Student: The target is the FeMo cofactor biosynthesis protein NifB, possibly just one domain of it: MSFKVAIASSDGENVNQHFGKADHFLIFEIDDGNYKFLESRSIVPSCGGEETIDHTREQTMKLISDVKAVLVSNIGPQPIETLIANNIVPYMTSMNIDDALKELISLKKFKD

The starting binder is: SMRELEERLVELFERELESSLVRFDSREGRYRFYDRRSRDFVDVYFNPALGRVEFRGGAEAVERFRRLYEELQ

Predicted complex (target, then binder):
């Protein structure tokens, strides 16, 4: 059984971006306890530059709507509620990507 | 093992308390839950030196976590 995970990373090596400040996400596929990189997805810059926080969050939610989890360095309560309401589990970590994915895969809800 | 007991308790907290695990460091036994009922965080620390579980966070949420833990002991 496979599922996707989004990671907020600026260097391709560490989970190091806040959910609200990330301008792209690295997408990994988890299959049978293994992971592989699929693609990078980027937030499209808004025209005019006066987008509200709600518009930016909407773009992010659409961008990662197909993932089961998102790994970030930090996230506040409101985005947490939005993600959970859309069946996406947020996790805060500062680990490198390999360690973070291995920790995620070790959780019981992802082993089944 | 202690790791397996931690995993079972983490699963129980998510299932019974309308909470979601949102940060974890299994090597240090430190977990953070978002409690949807109170809209607050609860930090849970499995302290091996004291042989006990410590709870920190919003008082109402912590009380629900502590009560559930104590019912299982």
């Amino acid at each position: 059984m496979s599922f996707k995970v989004a990671i907020a990373s600026s260097d391709g090596e560490n989970v190091n971006q806040h959910f609200g400040k990330a301008d792209h996400f690295l997408i990994f596929e988890i299959d049978d306890g293994n992971y592989k990189f699929l693609e990078s997805r980027s937030i499209v810059p808004s025209c005019g530059g006066e987008e509200t926080i709600d518009h930016t969050r909407e773009q992010t939610m659409k961008l990662i709507s197909d993932v089961k989890a998102v790994l970030v360095s930090n996230i506040g309560p409101q985005p947490i509620e939005t993600l959970i309401a859309n069946n996406i589990v947020p996790y805060m970590t500062s680990m490198n990507i390999d360690d973070a994915l291995k920790e995620l895969i070790s959780l019981k809800k992802f082993k089944d | 093992s202690m790791r397996e007991l931690e995993e079972r308790l983490v699963e129980l907290f998510e299932r019974e308390l309308e909470s979601s695990l949102v940060r974890f460091d299994s090597r240090e036994g430190r977990y953070r839950f978002y409690d949807r009922r109170s809209r607050d965080f609860v930090d849970v620390y499995f302290n091996p030196a004291l042989g006990r579980v410590e709870f920190r966070g919003g008082a109402e949420a912590v009380e629900r976590f502590r009560r559930l833990y104590e019912e299982l002991q």

All structures and changes in binding here are predictions, not measurements.

The first round is L21W. Leu21, on the binder's first strand, rests against target Tyr91 and Leu107. Does this replacement disrupt the association?

Tutor: Yes, the predicted association is disrupted. Tryptophan reaches the same partners, but binder Phe24 loses target Leu107, and the salt bridge to target Glu81 passes from binder Arg39 to Arg36. The bulky ring probably shifts how the binder sits. The starting design remains our template, the best so far.

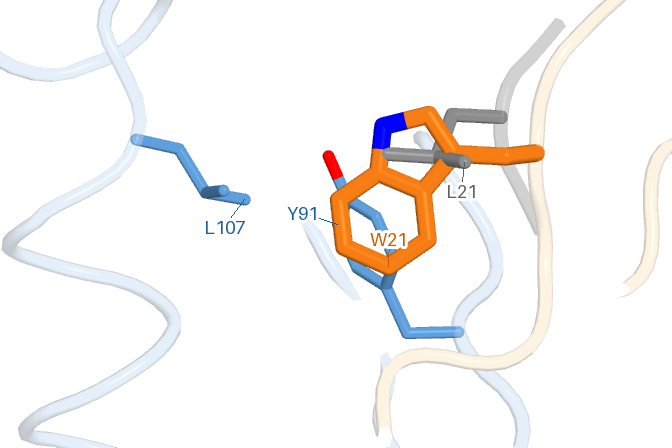
L21W beside target Tyr91 and Leu107, with the old side chain gray, the new one orange and target residues blue. Here and below, any dashes link polar atoms that lie close in one sampled model; the text follows the consensus of the predictions, so the two can differ.

Student: Glu14, on the binder's first helix, forms a salt bridge with target Lys109. Does E14Q retain, exceed or fall short of the template's binding?

Tutor: It falls short in the prediction. Glutamine finds no lasting partner, and binder Leu21 slips off target Leu107. Since glutamine is similar in size but neutral, the charge seems to matter. Glu14 stays.

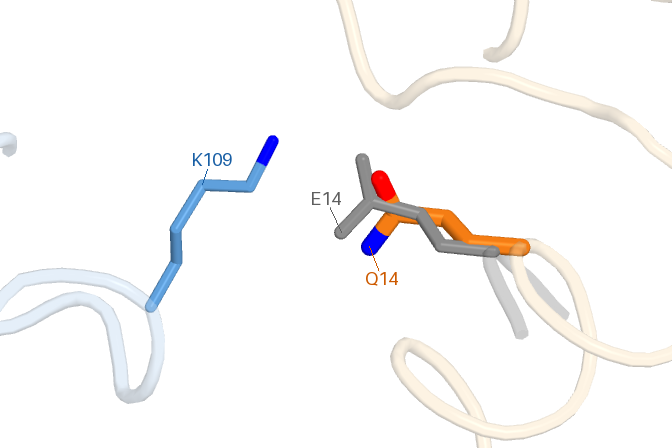
E14Q with target Lys109.

Student: Val22, on the binder's first strand, shares a backbone hydrogen bond with target Met92 and also lies against it. Any binding benefit from V22W?

Tutor: None. It's a large predicted liability, and the binder has no reliable placement on the target. Paired backbones must lie close together, which may leave too little room for tryptophan.

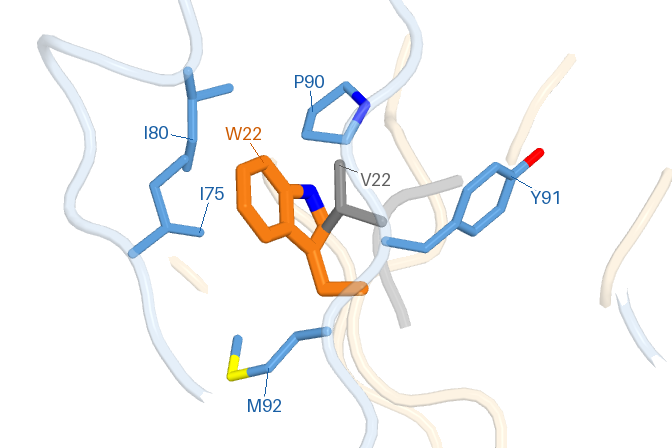
V22W amid target Ile75, Ile80, Pro90, Tyr91 and Met92.

Student: Next door, binder Arg23 leans on target Met92. Which direction does binding move with R23A?

Tutor: Upward, by the prediction. Alanine still touches Met92, while binder Asp25 gains contact with target Met95 and binder Ser26 adds a hydrogen bond involving the backbone to target Glu103. Removing a long side chain may let this stretch settle closer. R23A enters the template.

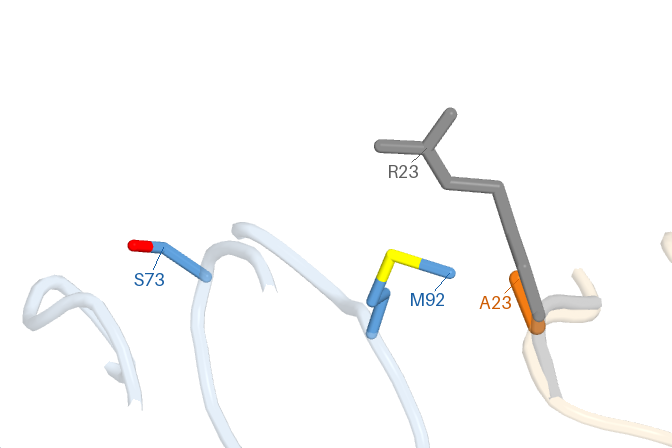
R23A near target Ser73 and Met92.

Student: That loop residue, Ser26, now hydrogen-bonds to target Glu103 in two ways. In the model, does S26Y tighten or loosen the complex?

Tutor: It loosens the modelled complex. Tyrosine lies against Glu103 without either bond. Binder Glu7 also loses its salt bridge to target Lys111, and binder Leu21 and Asp25 lose contacts. A small polar side chain apparently fits better, so serine stays.

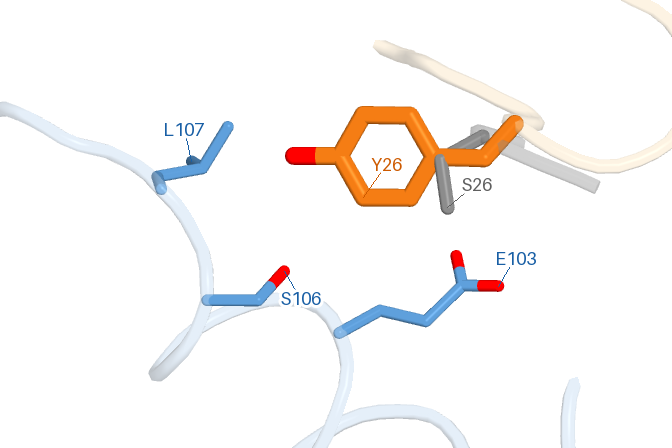
S26Y with target Glu103, Ser106 and Leu107.

Student: Arg39, on the binder's third strand, forms a salt bridge with target Glu81. I only have budget for variants that improve binding. Does R39E qualify?

Tutor: It doesn't; predicted binding goes down. The replacement puts a negative charge close to Glu81, probably turning attraction into repulsion.

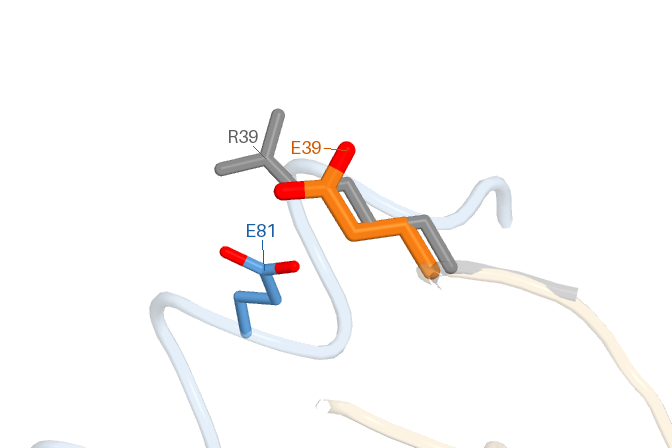
R39E facing target Glu81.

Student: Back to binder Leu21, against target Tyr91 and Leu107. Does L21F disrupt the association?

Tutor: Yes, it is predicted to. Phenylalanine keeps both partners and reaches target Lys109, but the neighbors rearrange. Despite some new contacts, binder Val22 stops packing against target Met92, binder Phe24 leaves Tyr91, and the bridge from binder Glu7 to target Lys111 breaks. Both aromatics seem too bulky here, so leucine stays.

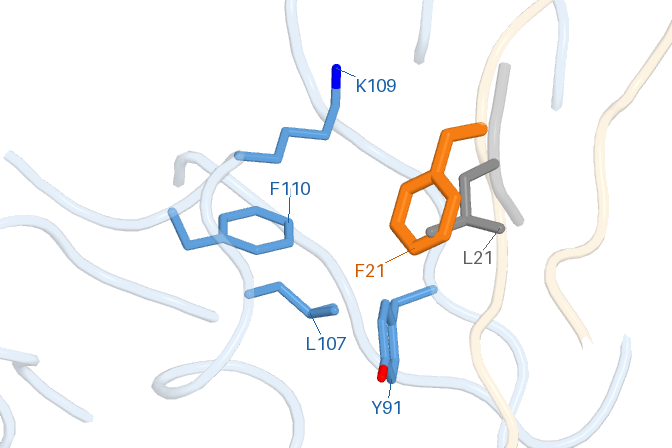
L21F among target Tyr91, Leu107, Lys109 and Phe110.

Student: Arg36, in a binder loop, only grazes target Ile84. Does R36Y match the template, exceed it or fall short?

Tutor: It roughly matches it in predicted binding. The ring settles against target Glu81 and Ile84, but the added contact brings no clear gain, perhaps because it is peripheral. The template is unchanged.

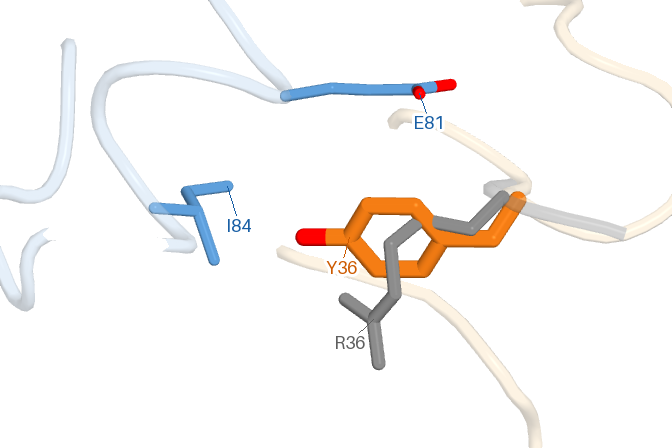
R36Y beside target Glu81 and Ile84.

Student: Ser20, on the binder's first strand, also just brushes target Ile84. Any benefit from S20D?

Tutor: No predicted benefit, and no harm. Aspartate makes fuller contact with Ile84, and binder Glu11 touches target Lys108. A carboxylate presumably gains little from a hydrophobic neighbor. Serine stays.

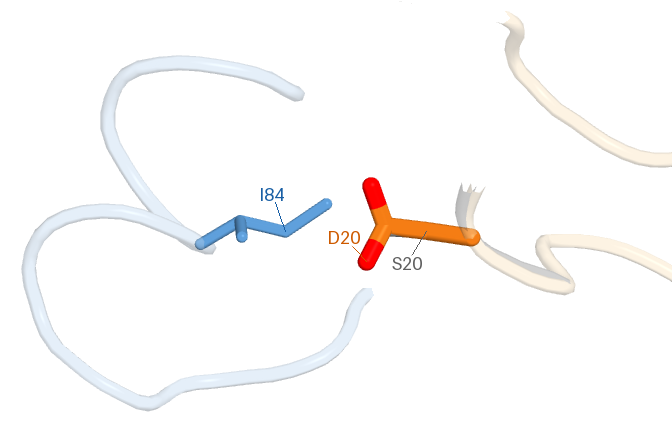
S20D next to target Ile84.

Student: Binder Val22 still has its backbone bond and packing with target Met92. Which way does binding move with V22E?

Tutor: Sharply downward in the prediction, with no dependable bound arrangement. The surroundings are largely hydrophobic, so a longer, charged side chain would probably be costly to bury.

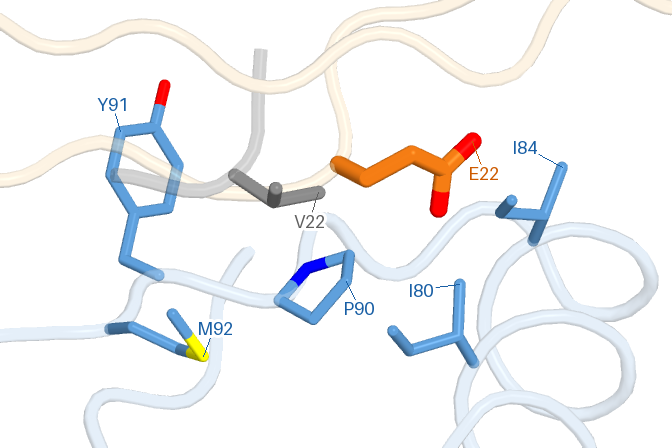
V22E amid target Ile80, Ile84, Pro90, Tyr91 and Met92.

Student: The template's Ala23 touches target Met92. Does A23G tighten or loosen the modelled complex?

Tutor: It tightens the modelled complex. Glycine itself hardly contacts target Tyr91 and Met92, but binder Phe24 gains a backbone-to-backbone hydrogen bond with Met92, plus a backbone hydrogen bond and packing with target Thr93. Phe24 gives up target Leu107, and the contacts that Asp25 and Ser26 gained with alanine disappear. Having no side chain at 23 likely lets the binder's strand pair further along the target's. Gly23 goes into the template.

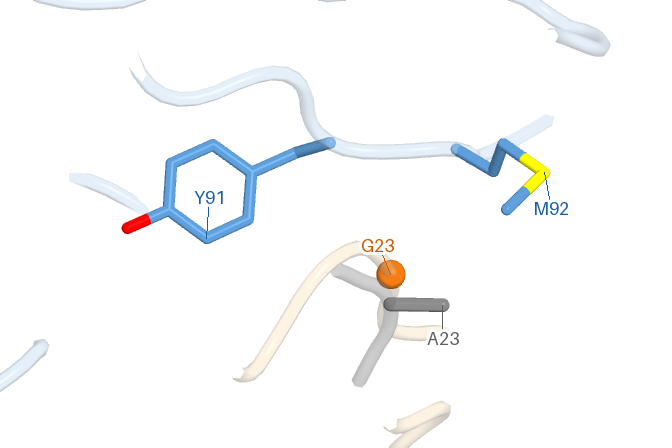
A23G beside target Tyr91 and Met92.

Student: In this new template, Val22 still bonds to and rests on target Met92. If I can only afford improvements, does V22Y qualify?

Tutor: It doesn't; predicted binding drops steeply, and the binder's position becomes uncertain. As with tryptophan, the ring probably cannot fit while the backbones stay paired.

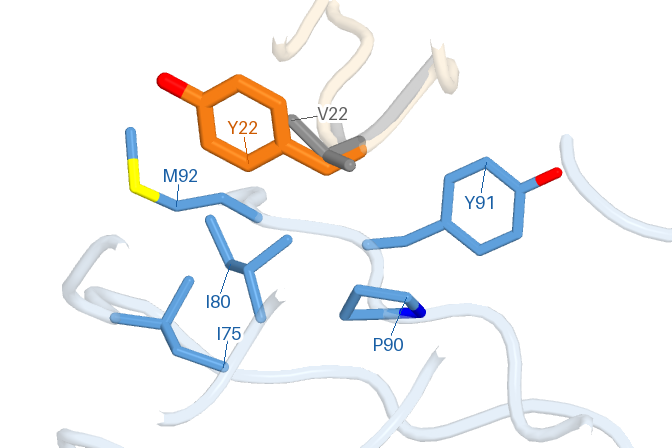
V22Y amid target Ile75, Ile80, Pro90, Tyr91 and Met92.

Student: And V22P, at that same contact with target Met92? Does it disrupt the association?

Tutor: Yes, severely, according to the model. Proline touches target Tyr91 instead, and the Met92 bond is gone. Binder Arg36 gains contacts, but binder Arg3, Glu7 and Leu21 lose target Ser106, Lys111 and Leu107, respectively. Proline has no backbone NH to donate and suits strands poorly, which likely spoils the pairing. Valine stays.

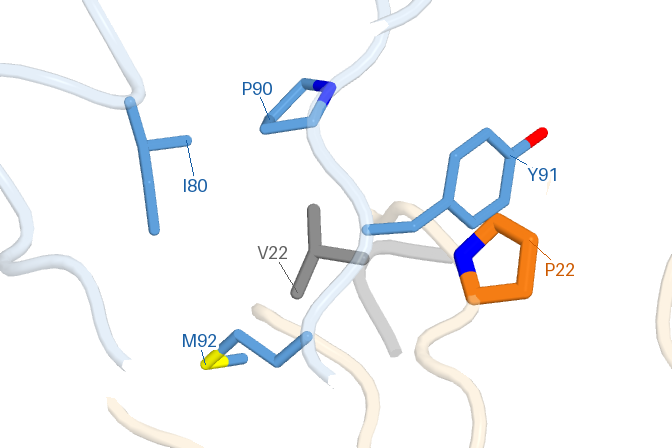
V22P near target Ile80, Pro90, Tyr91 and Met92.

Student: Arg27, in a binder loop, hydrogen-bonds to target Ser94. Does R27L retain, exceed or fall short of the template's binding?

Tutor: It is predicted to retain it. Leucine makes no persistent target contact, which suggests that the lost bond was worth little. With no gain, arginine stays.

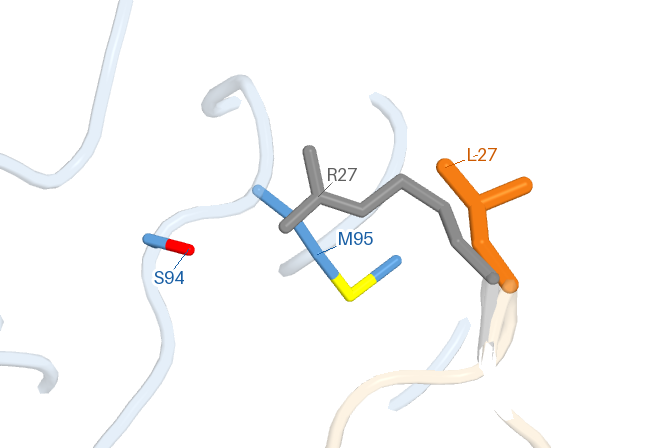
R27L near target Ser94 and Met95.

Student: Asp25, on the binder's first strand, lightly touches target Ser94 and Met95. Any benefit from D25H?

Tutor: None. It's a predicted liability. Histidine lies against Met95, binder Phe24 regains target Leu107, and binder Ser26 bonds to target Glu103. However, Phe24 loses its backbone bonds to target Met92 and Thr93, along with its packing on Thr93. The trade seems to undo what glycine brought, so Asp25 stays.

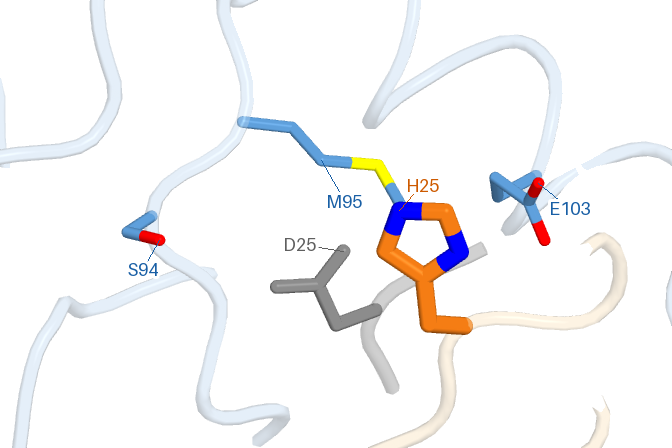
D25H with target Ser94, Met95 and Glu103.

Student: Arg32, on the binder's second strand, lies against target Met92. Which direction does R32L take binding?

Tutor: Downward, in the model. Leucine scarcely reaches Met92, binder Val22 stops packing against it, and Phe24 again loses both backbone bonds. Binder Asp25 also ends up near the like-charged target Glu103. Arginine's long hydrocarbon stem may help hold Met92 where the strands meet, so it stays.

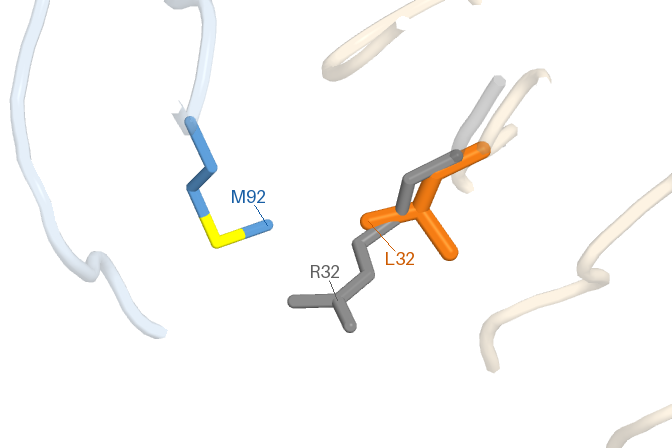
R32L beside target Met92.

Student: Returning to binder Arg27 and its hydrogen bond with target Ser94, does R27V tighten or loosen the complex?

Tutor: Neither; modelled binding is about the same. Valine, like leucine, has no stable partner on the target, again suggesting that the bond is dispensable. The template stands.

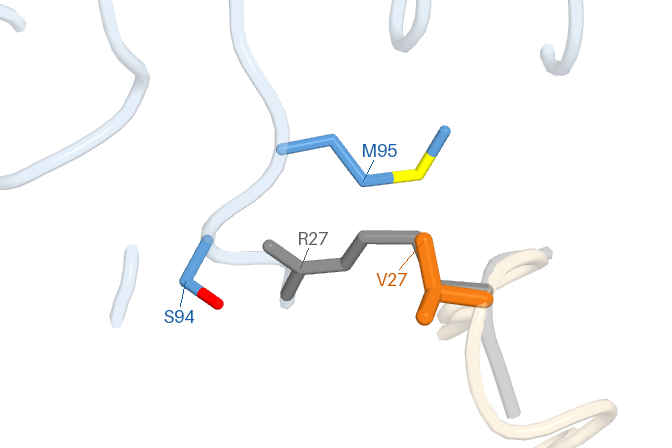
R27V near target Ser94 and Met95.

Student: Glu11, on the binder's first helix, has a salt bridge with target Lys108. Does E11F earn a place in a budget reserved for improvements?

Tutor: It doesn't; predicted binding is flat, so it isn't adopted. Phenylalanine loses the bridge and finds nothing to replace it. The contacts don't explain why this bridge seems expendable when Glu14's does not.

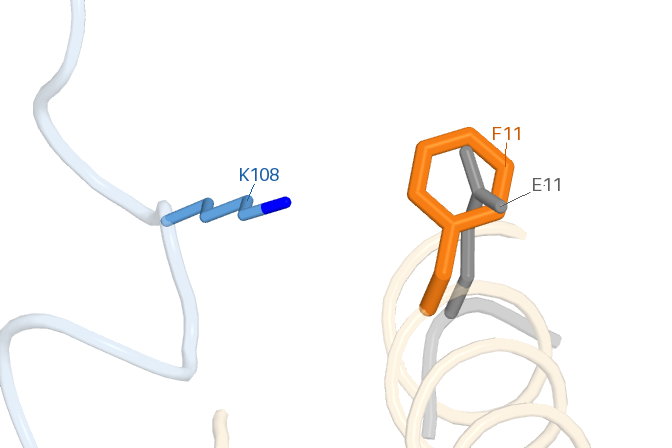
E11F with target Lys108.

Student: Which design comes out best overall?

Tutor: The starting design with Arg23 replaced by glycine, reached by way of alanine. Its predicted binding is far better than the start's, and its interface is modelled with confidence. Its sequence is: SMRELEERLVELFERELESSLVGFDSREGRYRFYDRRSRDFVDVYFNPALGRVEFRGGAEAVERFRRLYEELQ

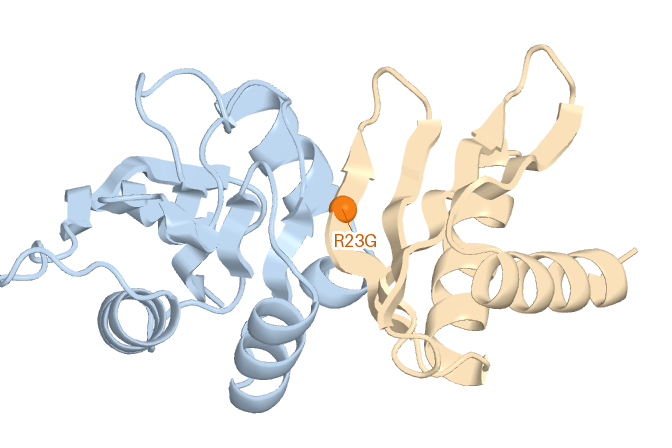
The whole final complex, with the target pale blue, the binder pale orange and the changed position, Gly23, marked by orange spheres.

Student: So what does this target want from a binder?

Tutor: The predictions favor a strand that pairs closely with the target's backbone at Met92 and reaches Thr93. On the binder, that means compact, hydrophobic valine at 22, glycine at 23 and leucine rather than an aromatic at 21. Phe24 supplies further backbone bonds and lies against target Tyr91, Thr93, Met95, Ala100, Glu103 and Leu104. Binder Tyr34 and Phe41 cover target Pro77 and Ile80, though neither they nor Phe24 were varied.

Around this core, the model favors long Arg32 against target Met92, small polar residues at binder positions 25 and 26, positive Arg39 opposite target Glu81, and negative Glu14 opposite target Lys109. Binder positions 11, 20, 27 and 36 tolerated the replacements tried, without predicted gain.

The predictions argue most strongly against aromatics, glutamate or proline at 22. They also disfavor a negative charge facing Glu81, and any new side-chain contact that comes at the expense of the backbone pairing.